Designing a minibinder against a bacterial ABC-three component protein

The target is the ABC-three component systems C-terminal domain-containing protein, from bacteria.

Target sequence: MSNFDNTIGQNGKNNTQTNNITNNYNPTNNGSFSSLLGSDIVFDHNALKEIIILVHKKIGENNHSLEIDRSSIDIDKKNTINNHSKSYFTNVVEKDFYPCFSQLENFIRLKENKELQEKLESIIKDLNRRILAFQEDNIETKFEKILLDISQNIISKNYTLMKSKERQILLLLYYFYTNCLIGKKK

Starting binder sequence: MTPLERQLAEAEQNYAEFLASPPDSSGGTGLFPDTPERREIWRAIFERAIASLREQVEEEERRRQ

Folding the sequences together gives this model.
Amino acid sequence: MSNFDNTIGQNGKNNTQTNNITNNYNPTNNGSFSSLLGSDIVFDHNALKEIIILVHKKIGENNHSLEIDRSSIDIDKKNTINNHSKSYFTNVVEKDFYPCFSQLENFIRLKENKELQEKLESIIKDLNRRILAFQEDNIETKFEKILLDISQNIISKNYTLMKSKERQILLLLYYFYTNCLIGKKK
Amino acid sequence: MTPLERQLAEAEQNYAEFLASPPDSSGGTGLFPDTPERREIWRAIFERAIASLREQVEEEERRRQ
């Protein structure tokens, strides 16, 4: 990983941040969990769409020859191979992200989202290439730190739009990881 | 029913629907083909999500004492 001088290179103080965030406090008791309570994570398909589009745009059209390796391994073995903290996985990943994975899967598989699926394939290829290259030079770095660093890098590409979406970025990254699309398998 | 209990019930329903769905022998498409290997991944995802939610519900019940 090259040493970047400053991922926050914007020194002009033109804060164009808008408070467009819709207030989602809509207390209904008809079975919607996401509308009311302090769940630690809420699945937000609009935020995920924006993340996918932004990241795909930033990696550009490139001629990756690396195919996605779709083989899988047990997640506990994968965590050992990738030096992922067991405690972090149990207390953060399984608690915050696993409950949302089926909603994310269902959203991505929708027929109208085929274009997003194609963008995701390009993103996975680029991420996996970068992650594997980093791991080869940094064998002791905890995998959760690698994913946190990636999330911060994504946020830095459009801080105003992405600063509130860190958890959705991590949801997407751990979805890739648990589906064995990124990270080592051997 | 608390919000966590509702989330657990929803996860359990989604898992039941997953188990009841036949494998897509038409060869699945896109990012996630429907293979036995892929279905095992998803079985484990559902089971881990439900186990975590059950533990959170039990913890919440203990706090109400």

All structures here are computed, and each effect on binding is inferred from those models rather than measured.

Problem: What do P3Y/F32H do to the starting binder, the initial parent sequence?

Solution: Predicted affinity falls sharply, and the parent stays. The binder's loop residue F32 lies against target Y175, N179 and L181, while P3 in helix 1 has no lasting contact. The variant cannot be placed reliably. A more polar ring may suit that patch poorly, though the two changes are not tested separately.

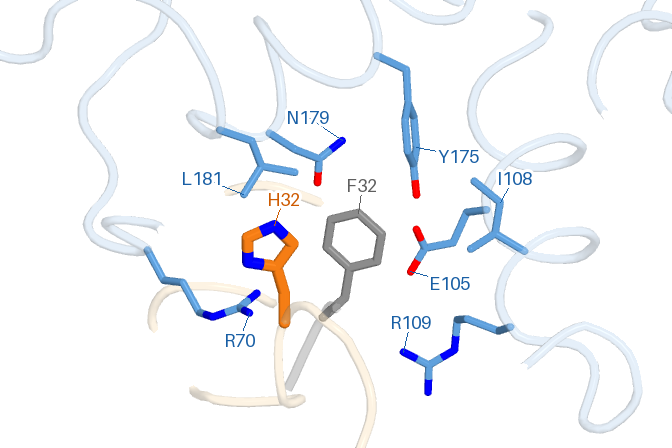
F32H, laid onto the parent's pose near target Y175, N179 and L181, with the old side chain gray, the new one orange and target residues blue. These views use one predicted model apiece and draw its polar contacts as dashes; the text follows the consensus of the predictions, so the two can differ.

Problem: How does L31I fare in the binder's loop?

Solution: Predicted affinity holds steady, so L31 remains. Isoleucine keeps the backbone hydrogen bond to target R70 and the packing against L120 and E121, but loses I124. A similar hydrophobic side chain apparently serves about as well.

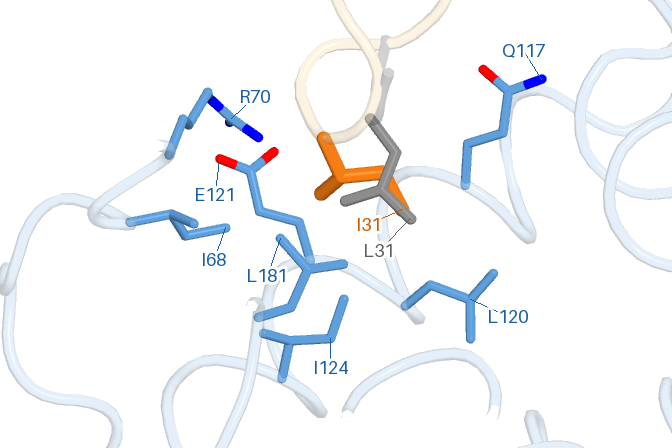
L31I among target R70, L120, E121 and I124.

Problem: What follows from W42F/I45H in helix 2?

Solution: The pair is computed to be strongly unfavorable and is dropped. W42 nestles among target F101, S102, E105, Y175 and N179, hydrogen bonding to N179, while I45 rests on Y98 and F101. No dependable pose emerges for the variant. Phenylalanine lacks tryptophan's breadth and its hydrogen bond donor, and histidine brings polarity to an aromatic surface; either could be responsible.

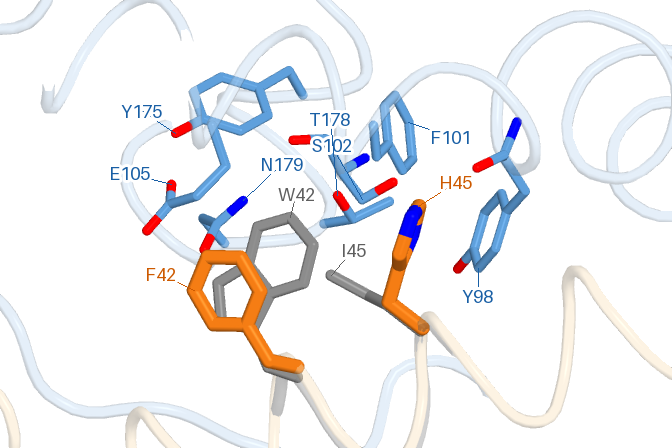
W42F/I45H, laid onto the parent's pose near target Y98, F101, Y175 and N179.

Problem: What is the effect of L31E/E59S?

Solution: Predicted affinity falls, and neither change is kept. The binder's E59 has no regular partner, whereas L31 touches target L120, E121 and I124. The variant's placement is uncertain, but a negative charge beside hydrophobic residues and another glutamate is a plausible cost.

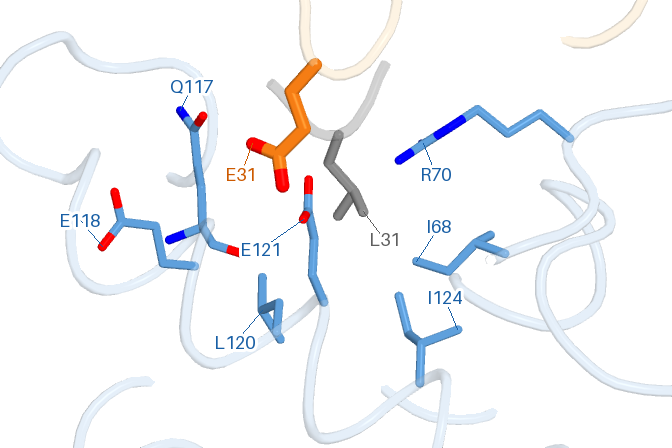
L31E, laid onto the parent's pose near target L120, E121 and I124.

Problem: What does N14R do in helix 1?

Solution: Predicted affinity rises greatly, and this variant becomes the parent sequence. Asparagine only grazes target S102, while the longer arginine hydrogen bonds to it and lies against Q103. Its reach probably helps, and binder F32 also gains contact with target I108.

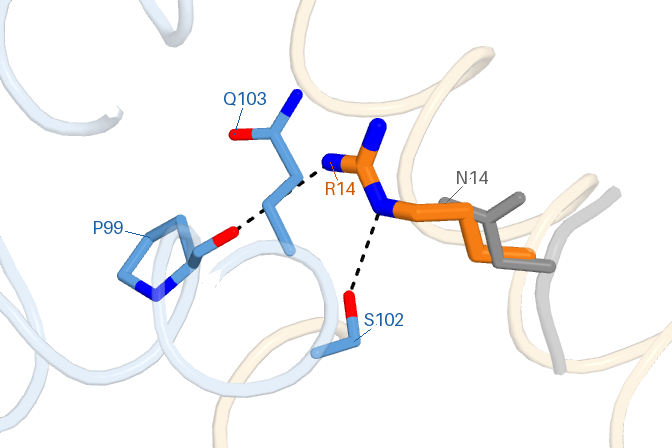
N14R beside target P99, S102 and Q103.

Problem: How does the new parent respond to F46H in helix 2?

Solution: The change is computed to be unfavorable, so F46 stays. Phenylalanine rests on target S102; histidine instead contacts and hydrogen bonds to Y98. The binder shifts, and its I45, R48 and S52 lose packing against target F101, Y98 and E94, respectively. The new hydrogen bond and gains elsewhere apparently fail to compensate.

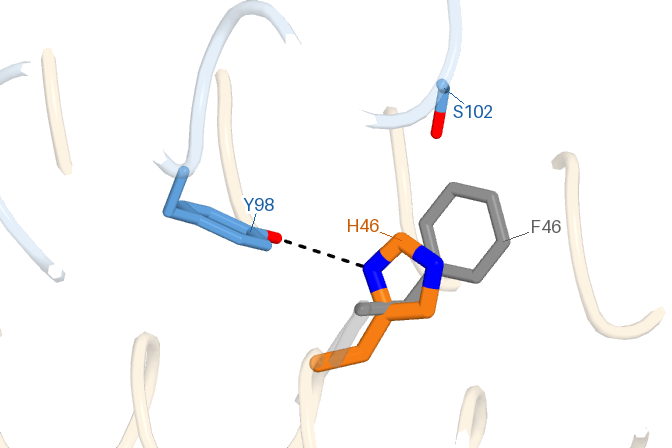
F46H with target Y98 and S102.

Problem: What comes of P3L/S26A/R38L?

Solution: Predicted affinity is essentially unchanged, and the parent stands. Loop residue 26 gives up its hydrogen bond to target R109, and L3 only brushes target D40 and V42. In helix 2, R38 loses a salt bridge with target E105 but also an awkward closeness to the positive R109, and its replacement leans on N179. Gains and losses may cancel as the binder moves.

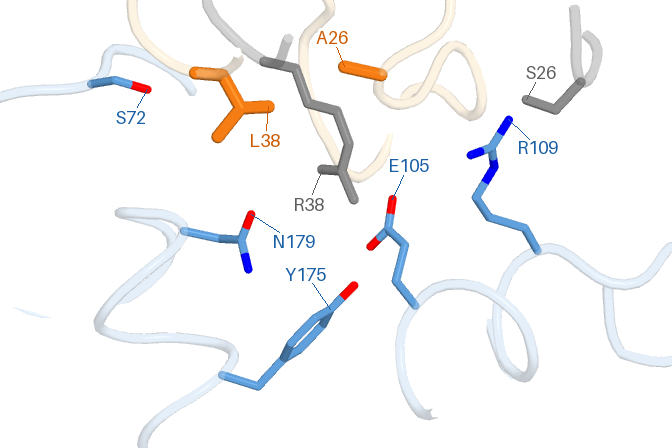
R38L and S26A near target E105, R109 and N179.

Problem: What happens with L31F/W42V/Q56N?

Solution: Predicted affinity falls steeply, and all three are discarded. F31 trades target I124 for I108 and Q117, and N56 in helix 2 hydrogen bonds to target K95, which glutamine lay against. V42, however, retains none of tryptophan's contacts, and the pose moves. Removing the large ring is the likeliest cause, although this round does not isolate it.

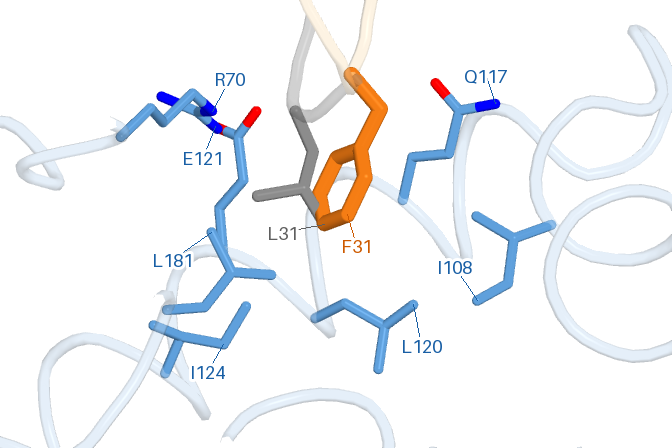
L31F among target R70, I108, Q117, L120 and E121.

Problem: How do F46Y/A49K affect helix 2?

Solution: The pair is computed to be roughly neutral and is not adopted. Tyrosine has only a glancing contact with target S102, and lysine rests on Y98 as alanine does. Binder E37 gains hydrogen bonds to target S72, perhaps offsetting packing lost at F101, E94 and P99.

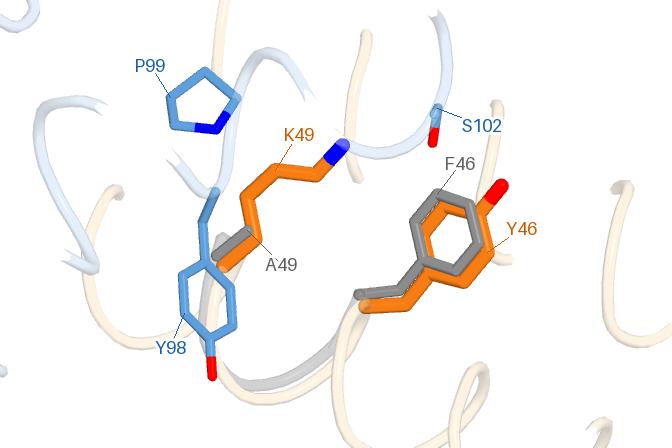
A49K and F46Y beside target Y98, P99 and S102.

Problem: What does L53V do farther along helix 2?

Solution: Predicted affinity hardly moves, leaving the parent in place. The shorter valine no longer reaches target P99, and the pose shifts, which suggests that this contact contributes little.

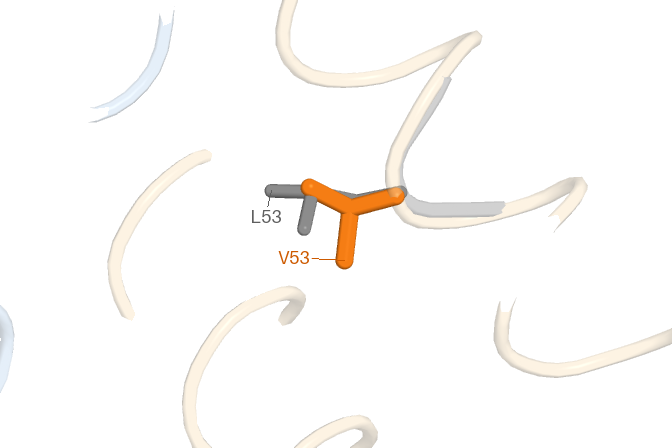
L53V, with the parent laid onto the new pose and no target residue near enough to draw.

Problem: What results from Q7E/G30E?

Solution: Predicted affinity rises, and both changes enter the parent sequence. In helix 1, Q7 skims target P99, whereas E7 settles against target I41. In the loop, G30's faint contact with target R70 becomes a backbone hydrogen bond from E30. These gains may outweigh the nearby negative charge of target E121, but neither change can be credited alone.

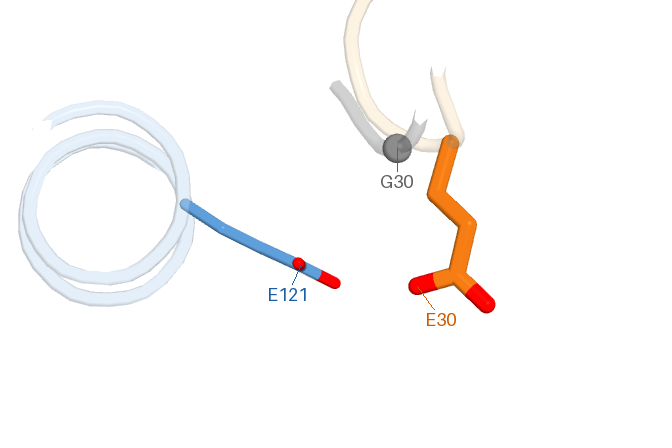
G30E near target E121.

Problem: How does I45N fare in helix 2?

Solution: It is computed to be highly unfavorable, and I45 is retained. Asparagine keeps target Y98 but swaps F101 for I75. The binder shifts, and its W42 loses packing against target S102 and Y175. A hydrophobic side chain here probably both covers the aromatic surface and helps seat the tryptophan.

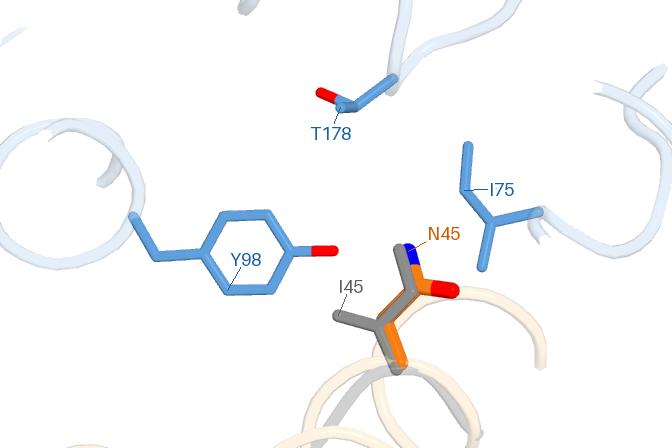
I45N near target I75, Y98 and T178, with the parent laid onto the new pose.

Problem: What do R14K/G28L/P33A bring?

Solution: Predicted affinity rises, making this the parent sequence. K14 lacks arginine's hydrogen bonds to target S102 and Q103, and A33 lets go of R70, but L28 lies against R109, which glycine scarcely reaches. As the pose shifts, binder D24 and T29 form backbone hydrogen bonds to target R109 and Q117, respectively, while L31 leaves L120 and I124. The loop's new fit may explain the gain, though the individual changes are not separated.

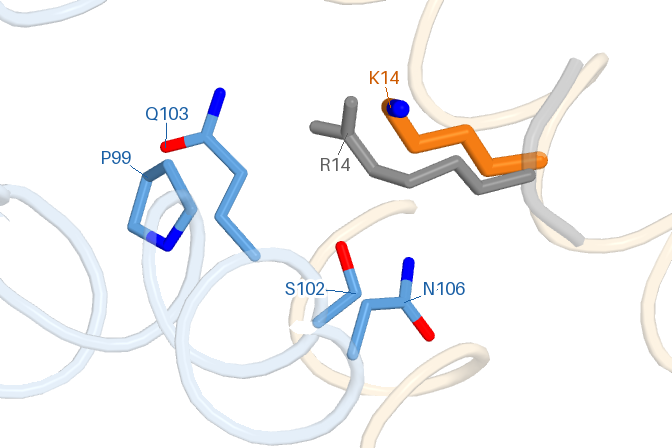
R14K near target P99, S102, Q103 and N106.

Problem: What is the effect of R38M on this parent?

Solution: Predicted affinity falls heavily, so R38 remains. Arginine forms a salt bridge with target E105 and a hydrogen bond to Y175, despite sitting near R109. Methionine can replace neither, and the variant has no trustworthy pose. Leucine was tolerated earlier, but with other changes and in another parent, so the need for arginine may depend on context.

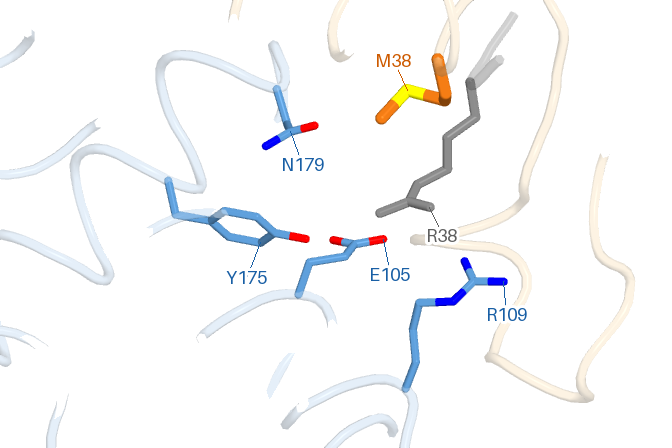
R38M near target E105, R109, Y175 and N179.

Problem: How do L31A/S52L turn out?

Solution: Together they are computed to be unfavorable and are set aside. L31 now contacts target I68, R70 and E121; alanine loses the R70 packing and adds a backbone hydrogen bond to E121. L52 in helix 2 rests on target E94, which serine barely meets. The binder moves, breaking its D34 salt bridge with target R109 and its R38 hydrogen bond to Y175, which may outweigh the gains.

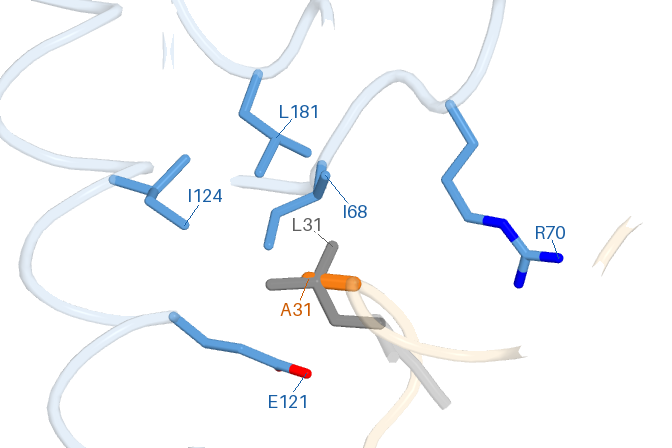
L31A near target I68, R70 and E121.

Problem: What follows from F32S/I45F/S52E?

Solution: Predicted affinity drops sharply, and the parent is kept. The variant has no reliable placement, so any explanation is tentative. Serine is too small to cover target I108, Q117, L120 and Y175 as F32 does. F45 may crowd the space by target Y98, F101 and T178, and E52 may repel target E94.

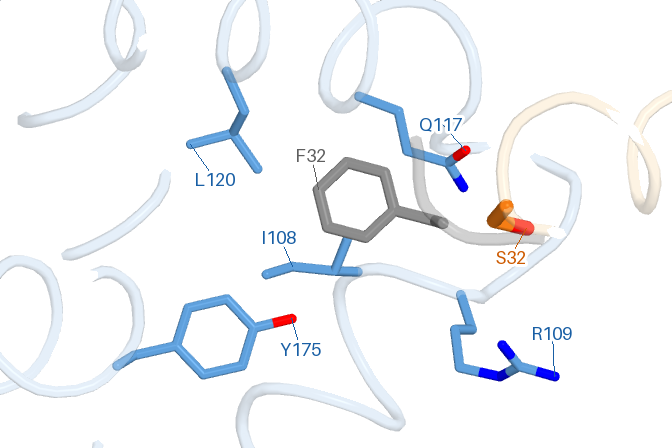
F32S, laid onto the parent's pose near target I108, Q117, L120 and Y175.

Problem: What does R48Q do in helix 2?

Solution: Predicted affinity falls, and R48 stays. Arginine makes salt bridges with target D76 and E94 and lies along I75, E94 and Y98. Glutamine still touches Y98 and hydrogen bonds to E94, but loses I75 and the salt bridges. This acidic spot appears to prefer a long, positive side chain.

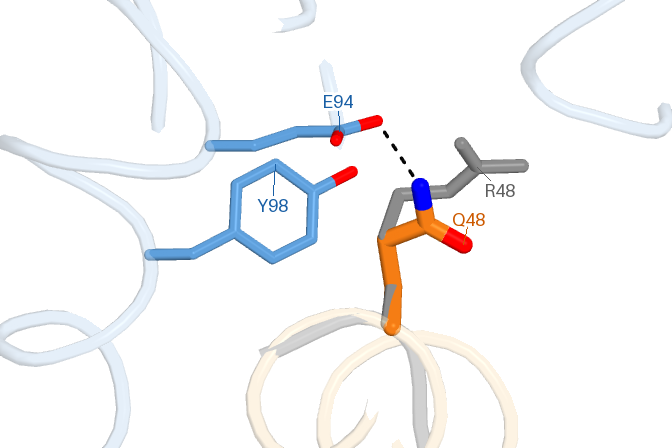
R48Q beside target E94 and Y98, with the parent laid onto the new pose.

The best design overall carries Q7E/R14K/G28L/G30E/P33A, with position 14 having passed from asparagine through arginine to lysine. Its modelled interface is confident, and its predicted affinity is far above that of the start.

Final binder sequence: MTPLERELAEAEQKYAEFLASPPDSSGLTELFADTPERREIWRAIFERAIASLREQVEEEERRRQ

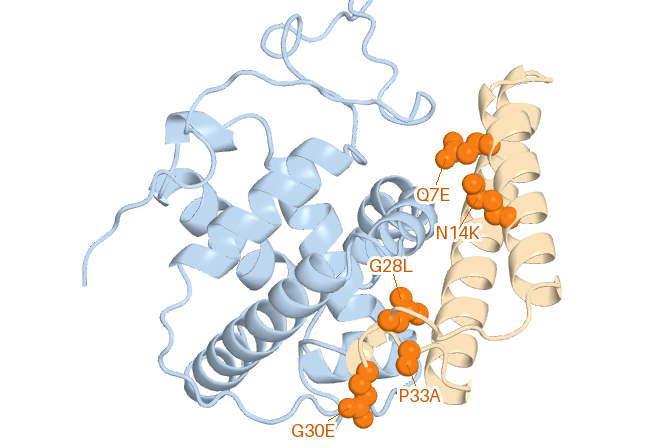
The final complex, with the target pale blue, the binder pale orange and side chains that differ from the start as orange spheres.

The predictions favor a hydrophobic core on binder helix 2, with W42 among target F101, Y175 and N179, I45 on Y98 and F101, and phenylalanine or perhaps tyrosine at 46. Positive charges flank it, R48 pairing with target D76 and E94, and R38 with E105. In the loop they favor a leucine-like residue at 31 and F32 over target I108, L120 and Y175, supported by L28 and D34 at target R109, T29 at Q117 and E30 at R70. At position 14, arginine is favored over asparagine, and lysine is accepted alongside the loop changes, while position 53 tolerates valine.

The models argue against asparagine at 45, histidine at 46, glutamine at 48 and, with this loop, methionine at 38. On the weaker evidence of combined changes, they also discourage shrinking W42 or making positions 31 and 32 small or polar.